Side-chain swaps in a minibinder against ATP synthase subunit delta

Target, ATP synthase subunit delta from Bacteroidota (possibly one domain of it): MSSFRLASRYSKSLLELAQEHNALETVYTEVLGIHALVVASKELKLFLKSPIILPDKKLSVLKKLFDGKVSELTYKFLELLVKKGRETYLPEITAAFIEQYKALKHITTVTLTSATKLDTATVETIVSTLKKQANLATIDLNEVVDESLIGGFILQYGDKQVDASVSRSLQHLSNAVIDDSYVKKY

Starting binder, 70 residues: ESFFKKLKKAIKAFRKQARKVVKKLIKAAAKDDDFDEDVEEEIAEDRMKAIKEGMKAIKKVLKEEKKKRQ

This is the structural model for those sequences.
């Protein structure tokens, strides 16, 4: 079983359990915090992935980090992962939970990359236009500045991309000159 | 004013506050050395407060959003 499928199974179990206990939103915010720690800390990731560190020590660290700081449901889930030897996949499991929560709530993550920080009105116009054209319900917008774009912007959502950057336009024009007019290439 | 924007801010602040604390805790756990446990436990307790407060701040964003919707 791939780590992706394993992570999806554990995250689905937590999601369903959180729904049954009317704790979905609380567990979501806790998983956001747990995920933030495990992706930000190389030391924690390596610690959890270690095959030679005993489960009791991994549990002790997780207890110091999270017991009394998250709901009992979320903490017991972390304990279960260690008991099942799945704590090594905590980054993937928490990531999968966040994506499954967003899918359940019809939230689309949109990344807007621009050469410079765009003003709020421009961002709102781009986002509202995308929302209408792609028929999206709720947008979770990530703004990224990438100075290599020269100008324009790139929108990414799901497996789709709208590339309206100046860098791409210059590349397209250069490729057209190199292709020497209209000659097709297969 | 976006709930997701407030949530991302709280998460970003949490990551910054917690980074050193988590690193020191992991290094202490990896050492398996009992001689320095009292000193590291005192330091760890102060630093674990940052984890608790960060998780609280994330949850507070949710609580405030629920009040608005009701």
């Amino acid at each position: 079983m791939s780590s992706f499928r394993l992570a999806s199974r554990y995250s689905k179990s937590l999601l369903e359990l959180a729904q049954e206990h009317n704790a979905l939103e609380t567990v979501y915010t806790e998983v956001l915090g747990i995920h933030a720690l495990v992706v930000a800390s190389k030391e924690l990731k390596l610690f959890l992935k270690s095959p030679i560190i005993l489960p009791d020590k991994k549990l002790s660290v997780l207890k110091k980090l999270f017991d009394g700081k998250v709901s009992e449901l979320t903490y017991k889930f972390l304990e279960l992962l260690v008991k099942k030897g799945r704590e090594t996949y905590l980054p993937e499991i928490t990531a999968a939970f966040i994506e499954q929560y967003k899918a359940l709530k019809h939230i689309t993550t949109v990344t807007l990359t621009s050469a410079t920080k765009l003003d709020t009105a421009t961002v709102e116009t781009i986002v509202s236009t995308l929302k209408k054209q792609a028929n999206l319900a709720t947008i979770d917008l990530n703004e990224v500045v990438d100075e290599s774009l020269i100008g324009g912007f790139i929108l990414q959502y799901g497996d789709k991309q709208v590339d309206a950057s100046v860098s791409r336009s210059l590349q397209h024009l250069s490729n057209a000159v190199i292709d020497d007019s209209y000659v097709k290439k297969y | 004013e976006s709930f997701f924007k407030k949530l991302k801010k709280a998460i970003k602040a949490f990551r910054k506050q917690a980074r050193k604390v988590v690193k020191k805790l992991i290094k202490a756990a990896a050492k398996d050395d009992d001689f320095d446990e009292d000193v590291e436990e005192e330091i760890a307790e102060d630093r674990m407060k940052a984890i608790k407060e960060g998780m609280k701040a994330i949850k507070k964003v949710l609580k405030e959003e629920k009040k608005k919707r009701q």

The site was mostly helical, covering the target's E25 to K69, with strand residues I107 and T138 to L141 at one end. The binder lay across it using its first and third helices. All structures and binding effects here are a prediction model's plausible guesses, not measurements. Each candidate was built from the best design so far, the incumbent, and compared with it. Swapped positions are always the binder's, and the residues they touch are the target's.

1. The first candidate swapped I to E at position 11 and I to L at position 26, both in helix 1. I11 had rested on the target's L32, and I26 on E43, L44 and F47. Predicted binding was much weaker, and the starting design stayed. The model could not place the candidate reliably. A carboxylate facing leucine was a plausible cost, though the swaps were not separated.

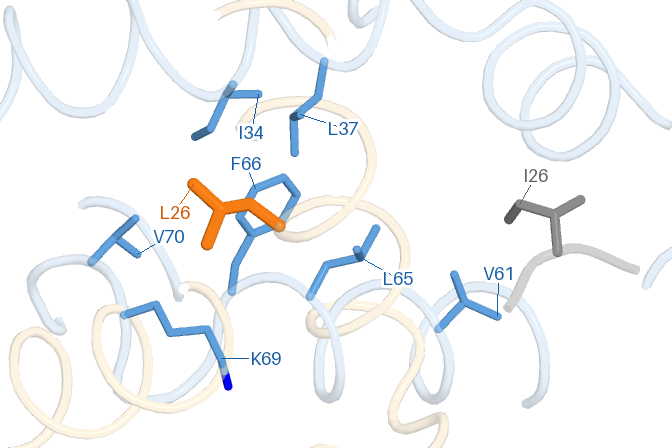
I to L at position 26, laid onto the earlier design's pose, with the old side chain gray, the new one orange and target residues including L37, V61 and L65 blue. In every panel, a dashed line is a polar contact in that particular model; the discussion ignores those that don't recur across predictions.

2. Next came F to I at position 4, L to S at position 7 and K to H at position 59. F4 had lain against the target's I107, T138 and D140, L7 had touched L32, and K59 in helix 3 had formed a salt bridge with E30. The candidate underperformed badly in silico and was dropped. No dependable pose emerged. Shrinking two hydrophobic side chains at the start of helix 1 may have loosened that end.

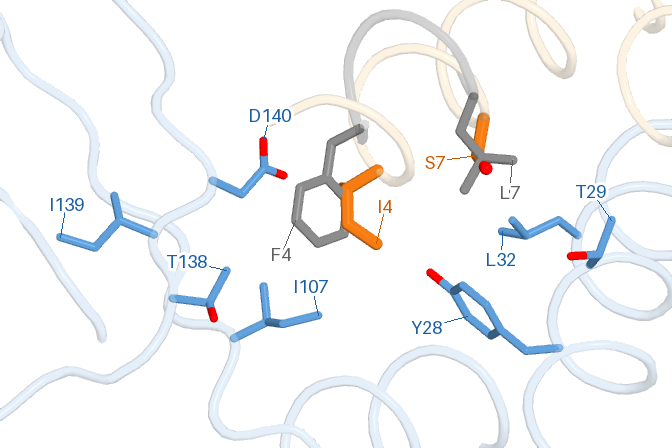
F to I at position 4 and L to S at position 7, with target L32, I107, T138 and D140.

3. This candidate swapped R to E at position 19, a helix 1 residue with no lasting target contact. Predicted affinity fell sharply, and the incumbent held. The binder's placement became uncertain. The charge reversal was the only change, but the contacts did not explain its cost.

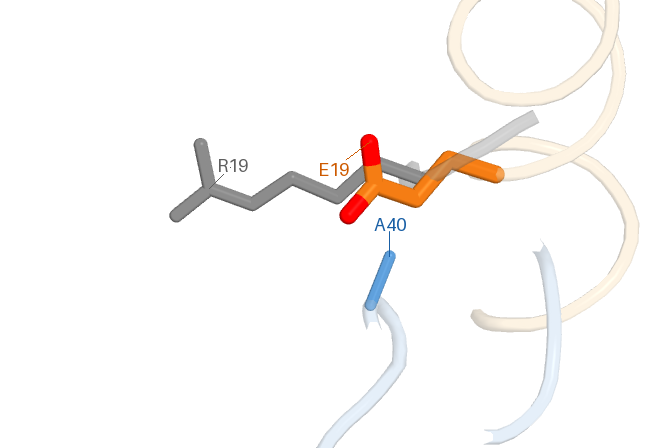
R to E at position 19, with target A40.

4. A to L at position 29 altered the far end of helix 1, where alanine had touched the target's F47 and hydrogen-bonded through its backbone to K57. Predicted binding was far weaker, so alanine stayed. No trustworthy complex was found. Such a close approach probably left too little room for leucine.

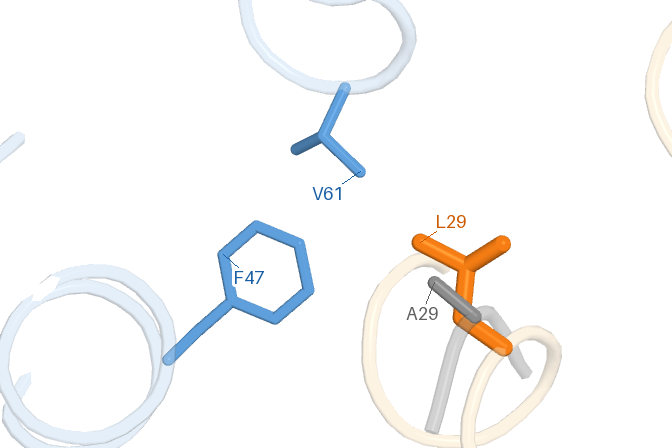
A to L at position 29, with target F47 and V61.

5. F to R at position 4 was paired with I to F at position 11. The old residues had covered the target's strands around I107 and its helical L32, respectively. The pair underperformed in silico by a wide margin and was discarded. Its pose was unresolved. Arginine may have been a poor substitute for the nonpolar ring, or the new phenylalanine may have crowded L32.

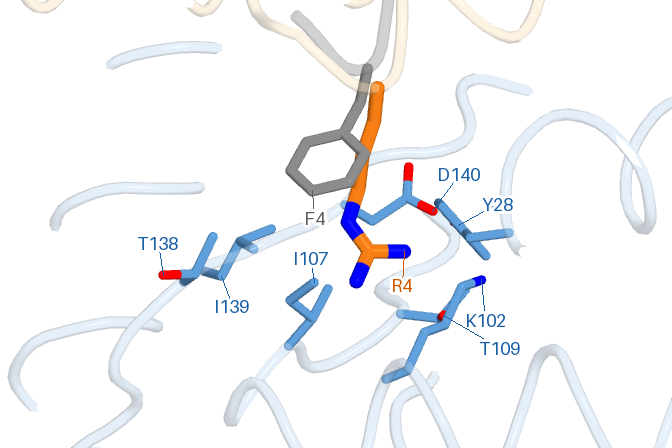
F to R at position 4, laid onto the earlier design's pose, with target I107, T138 and D140.

6. The swaps were L to I at position 7, K to R at position 8 and E to R at position 41. L7 had touched the target's L32, while K8 had made a salt bridge with D140 and hydrogen bonds to N142 and the L141 backbone. E41, in helix 2, had no regular partner. Predicted affinity fell steeply, and none was kept. Without a credible pose, the loss could not be traced to any one swap.

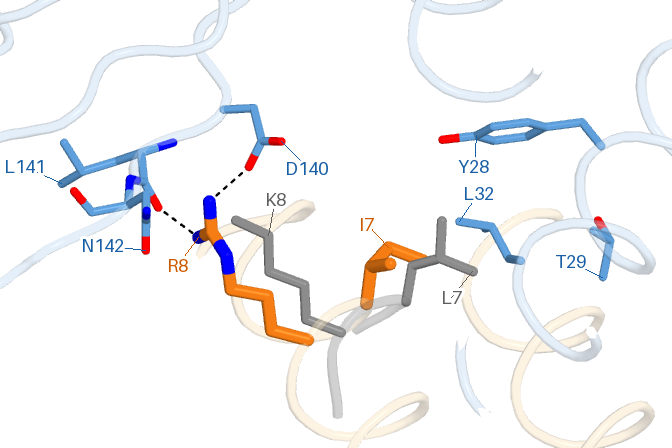
K to R at position 8 and L to I at position 7, with target L32, D140, L141 and N142.

7. This candidate combined L to I at position 7, I to V at position 11 and A to H at position 29. L7 and I11 had shared the target's L32, and A29 had sat against F47. The incumbent remained, as predicted binding was much weaker. The model settled on no clear arrangement. Bulk at position 29 was a reasonable suspect given candidate 4, although isoleucine at position 7 had also appeared in candidate 6.

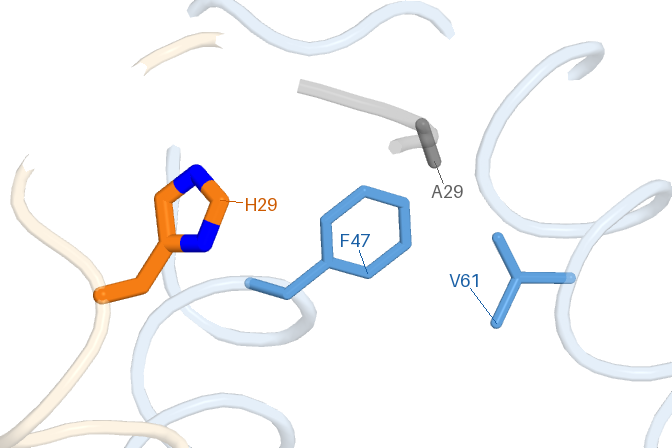
A to H at position 29, laid onto the earlier design's pose, with target F47 and V61.

8. In helix 3, I to M at position 51 accompanied L to N at position 62. I51 had leaned on the target's L65 and K69, and L62 on E25 and T29. The candidate strongly underperformed in silico and was set aside. It could not be positioned with any certainty. Short, polar asparagine may have given up useful packing, but methionine's share was unknown.

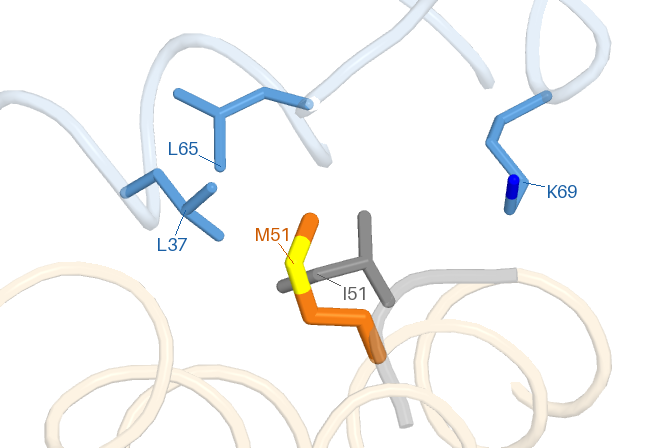
I to M at position 51, with target L37, L65 and K69.

9. V to Y at position 22 came with I to R at position 58. V22 had nestled against the target's L37 and L44, and I58 against T29. Predicted affinity dropped a long way, leaving the incumbent in place. No reliable binding mode appeared. Both swaps put long side chains with polar ends where compact hydrophobic ones had fitted, which could have pushed the helices off the target.

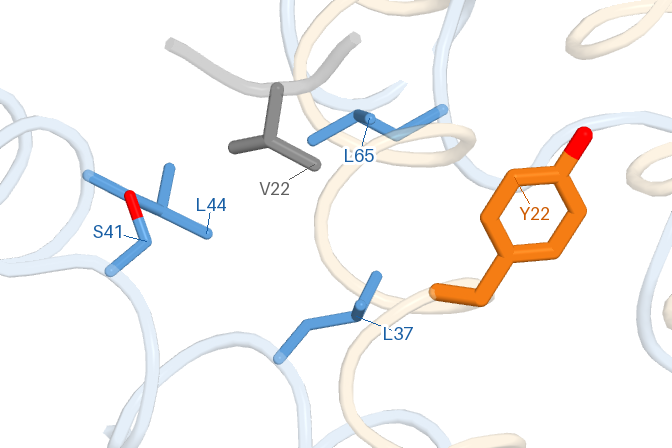
V to Y at position 22, laid onto the earlier design's pose, with target L37, L44 and L65.

10. Helix 3 received I to L at position 51, I to L at position 58 and K to R at position 59. The old residues had met the target's L65 and K69, its T29, and its E30, respectively. Predicted binding was far weaker, and the swaps were abandoned. The pose was again in doubt. All three preserved chemical character, so side-chain shape may have mattered, but the contacts offered no explanation.

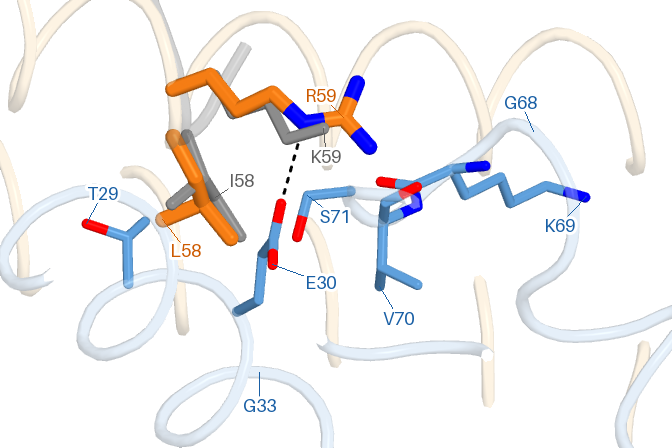
K to R at position 59 and I to L at position 58, with target T29, E30 and K69.

11. The only swap was L to M at position 62, where leucine had touched the target's E25 and T29. This candidate outperformed the starting design in silico and became the incumbent. M62 kept T29 and exchanged E25 for Y28. Its longer, flexible side chain probably reached the aromatic ring more easily. The gain came even though the binder's V22 lost contact with L37 and its K59 lost the salt bridge to E30.

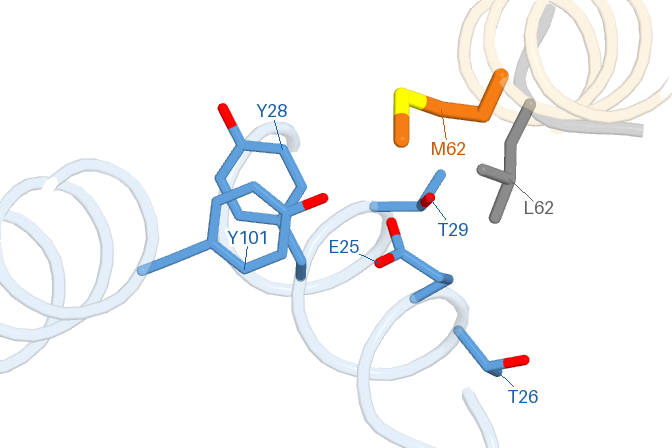
L to M at position 62, with target E25, Y28 and T29.

12. I to L at position 11 was tried with F to L at position 14. I11 had touched the target's L32, and F14 had covered G33 and L37. Predicted affinity fell heavily, and neither swap went forward. The model gave no firm placement. Glycine leaves a hollow on a helix surface, which leucine may have filled less well than a broad ring.

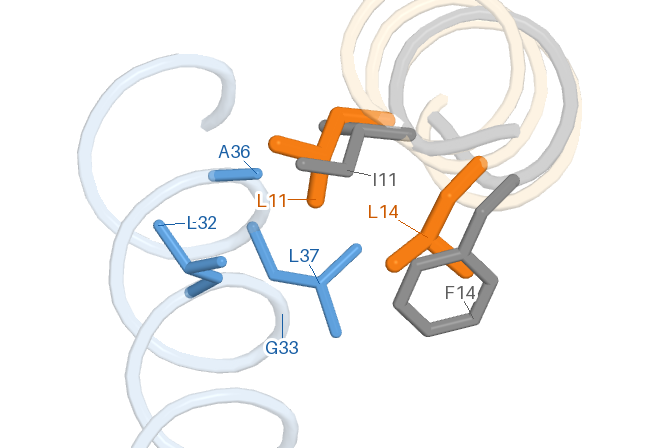
F to L at position 14 and I to L at position 11, with target L32, G33 and L37.

13. Here I to V at position 11 joined R to A at position 15. I11 had lain on the target's L32, and R15 across A36 and A40. Predicted binding was much stronger, and both swaps entered the incumbent. V11 still touched L32, and A15 touched only A36. The binder's A18 picked up L37 and its V22 gained L37 and L65, while its F14 and I51 left L37 and its A29 left F47. Smaller side chains may have let helix 1 settle closer, though neither swap could be credited alone. Valine was evidently compatible with a good model here, despite candidate 7.

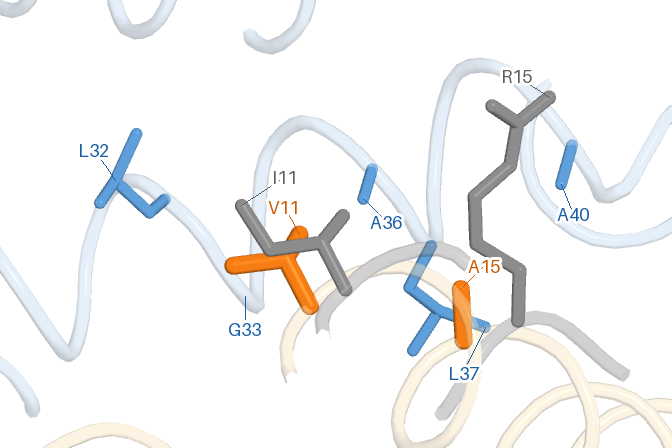
R to A at position 15 and I to V at position 11, with target L32, A36 and A40.

14. The middle of helix 1 received A to P at position 18 and V to F at position 21. A18 had contacted the target's L37, and V21 had only grazed L65. The candidate underperformed severely in silico and was not retained. No convincing pose was obtained. Proline lacks the backbone NH that a helix needs and was the likelier cause, though phenylalanine could also have crowded the interface.

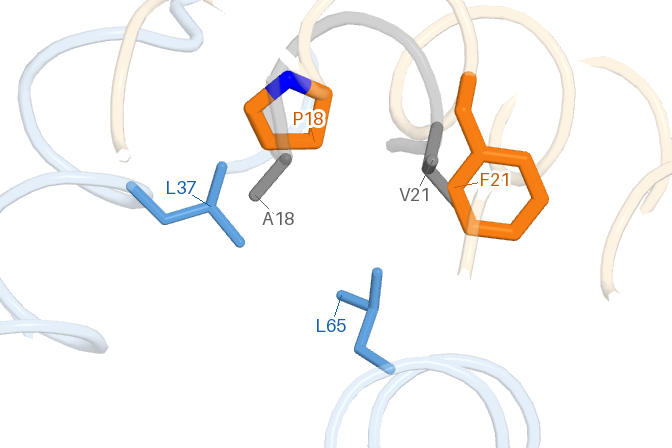
A to P at position 18 and V to F at position 21, with target L37 and L65.

15. This candidate carried V to E at position 11, E to Q at position 40 and M to L at position 62. V11 had touched the target's L32, the binder's E40 in helix 2 had formed a salt bridge with K64, and M62 had rested on Y28 and T29. Predicted affinity fell greatly, so the incumbent stood. The complex was poorly defined. The swaps placed a charge against L32, as in candidate 1, neutralized a salt-bridge partner and undid candidate 11, and each could have contributed.

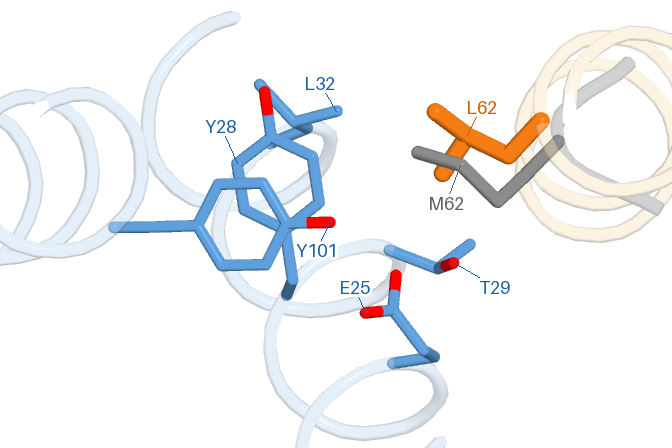
M to L at position 62, with target E25, Y28 and T29.

16. K to R at position 8, I to V at position 51 and K to H at position 59 were made together. K8 had engaged the target's D140, L141 and N142, and I51 had touched K69. K59 lay on T29 and E30, its salt bridge to E30 having returned in the incumbent. Predicted binding was stronger, and all three were carried forward. R8 kept D140 and the L141 backbone but not N142, V51 stayed on K69, and H59 touched and hydrogen-bonded to E30. Elsewhere the binder's L25 gained V61, its M62 regained E25 and its K66 formed a salt bridge with E25, while its M55 left V70. Shorter side chains may have reseated helix 3, but no swap was isolated. R8 and H59 had appeared in candidates 6 and 2, so those losses probably reflected the accompanying swaps or the earlier background.

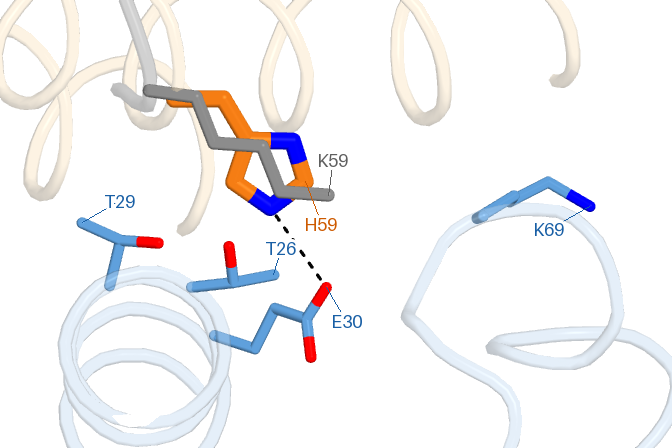
K to H at position 59, with target T29, E30 and K69.

17. R to E at position 19 returned, alongside K to Q at position 49 and K to S at position 52. By now R19 lay on the target's A40 and S41, with a hydrogen bond to the A40 backbone and a salt bridge to E43. K49 had no persistent contact, and K52 touched K69. Predicted affinity was essentially unchanged, and the incumbent was kept. E19 touched S41 and sat near the like-charged E43, Q49 remained unengaged, and S52 still met K69. The contacts did not explain why a reversal so costly in candidate 3 was tolerated here. The rest of the interface, or the other swaps, may have compensated.

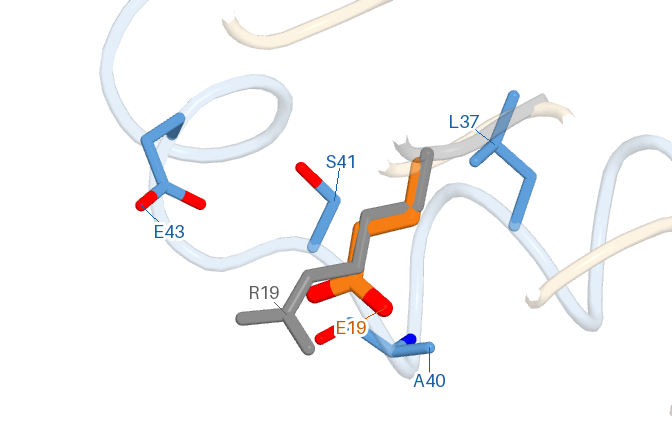
R to E at position 19, with target A40, S41 and E43.

18. The swaps were I to M at position 26, D to E at position 32 and D to K at position 36. I26 had sat against the target's E43, L44 and F47, the loop residue D32 had made a salt bridge with K57, and D36 in helix 2 had no stable partner. The candidate underperformed markedly in silico and was rejected. M26 kept E43 and F47 but traded L44 for V61, and neither E32 nor K36 held onto the target. The binder's H59 gained T29, but its L25 lost V61 and its K66 lost the bridge to E25. The missing salt bridges and altered packing plausibly shared the blame.

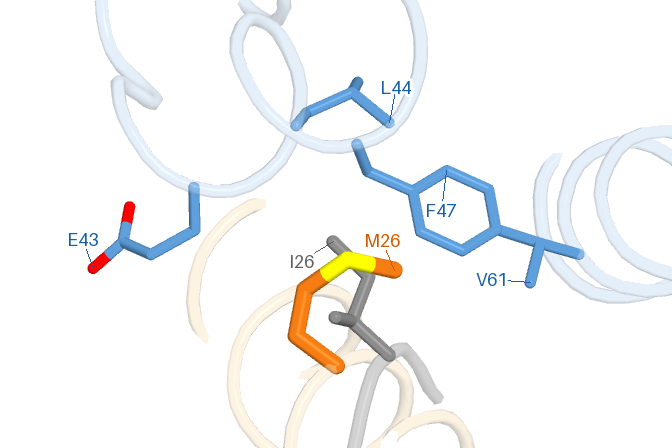
I to M at position 26, with target E43, L44, F47 and V61.

The best design overall was candidate 16, which combined R8, V11, A15, V51, H59 and M62. Its modelled interface was well defined, and its predicted binding was far stronger than the starting design's.

Final binder: ESFFKKLRKAVKAFAKQARKVVKKLIKAAAKDDDFDEDVEEEIAEDRMKAVKEGMKAIHKVMKEEKKKRQ

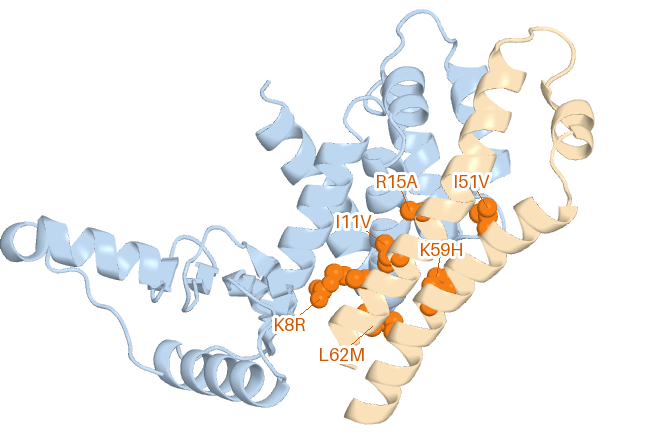
The whole final complex, with the target pale blue, the binder pale orange and the side chains that differ from the start as orange spheres.

The predictions favored a closely fitting, mainly nonpolar face on helix 1. The binder's F4 covered the target's strands around I107, its L7 and V11 shared L32, and its F14 lay over G33. Small side chains at 15 and 18 suited A36 and L37, while the binder's V22, L25 and I26 covered the patch formed by L37, L44, F47, V61 and L65. On helix 3, the favored design used compact hydrophobic residues at 51 and 58 against the target's K69 and T29. Flexible methionine at 62, reaching Y28, was the one gain traced to a single swap.

Polar partners completed the favored interface: a positive residue at 8 for the target's D140, aspartate at 32 for K57, a hydrogen-bonding residue at 59 for E30 and lysine at 66 for E25. Arginine at 19 was the safer choice near E43, although its importance depended on context.

The predictions argued most directly against a bulky side chain at 29. They also disfavored charge at 11, proline within helix 1, large polar residues at 22 or 58, and smaller replacements for the rings at 4 and 14, though each of these was seen only alongside other swaps.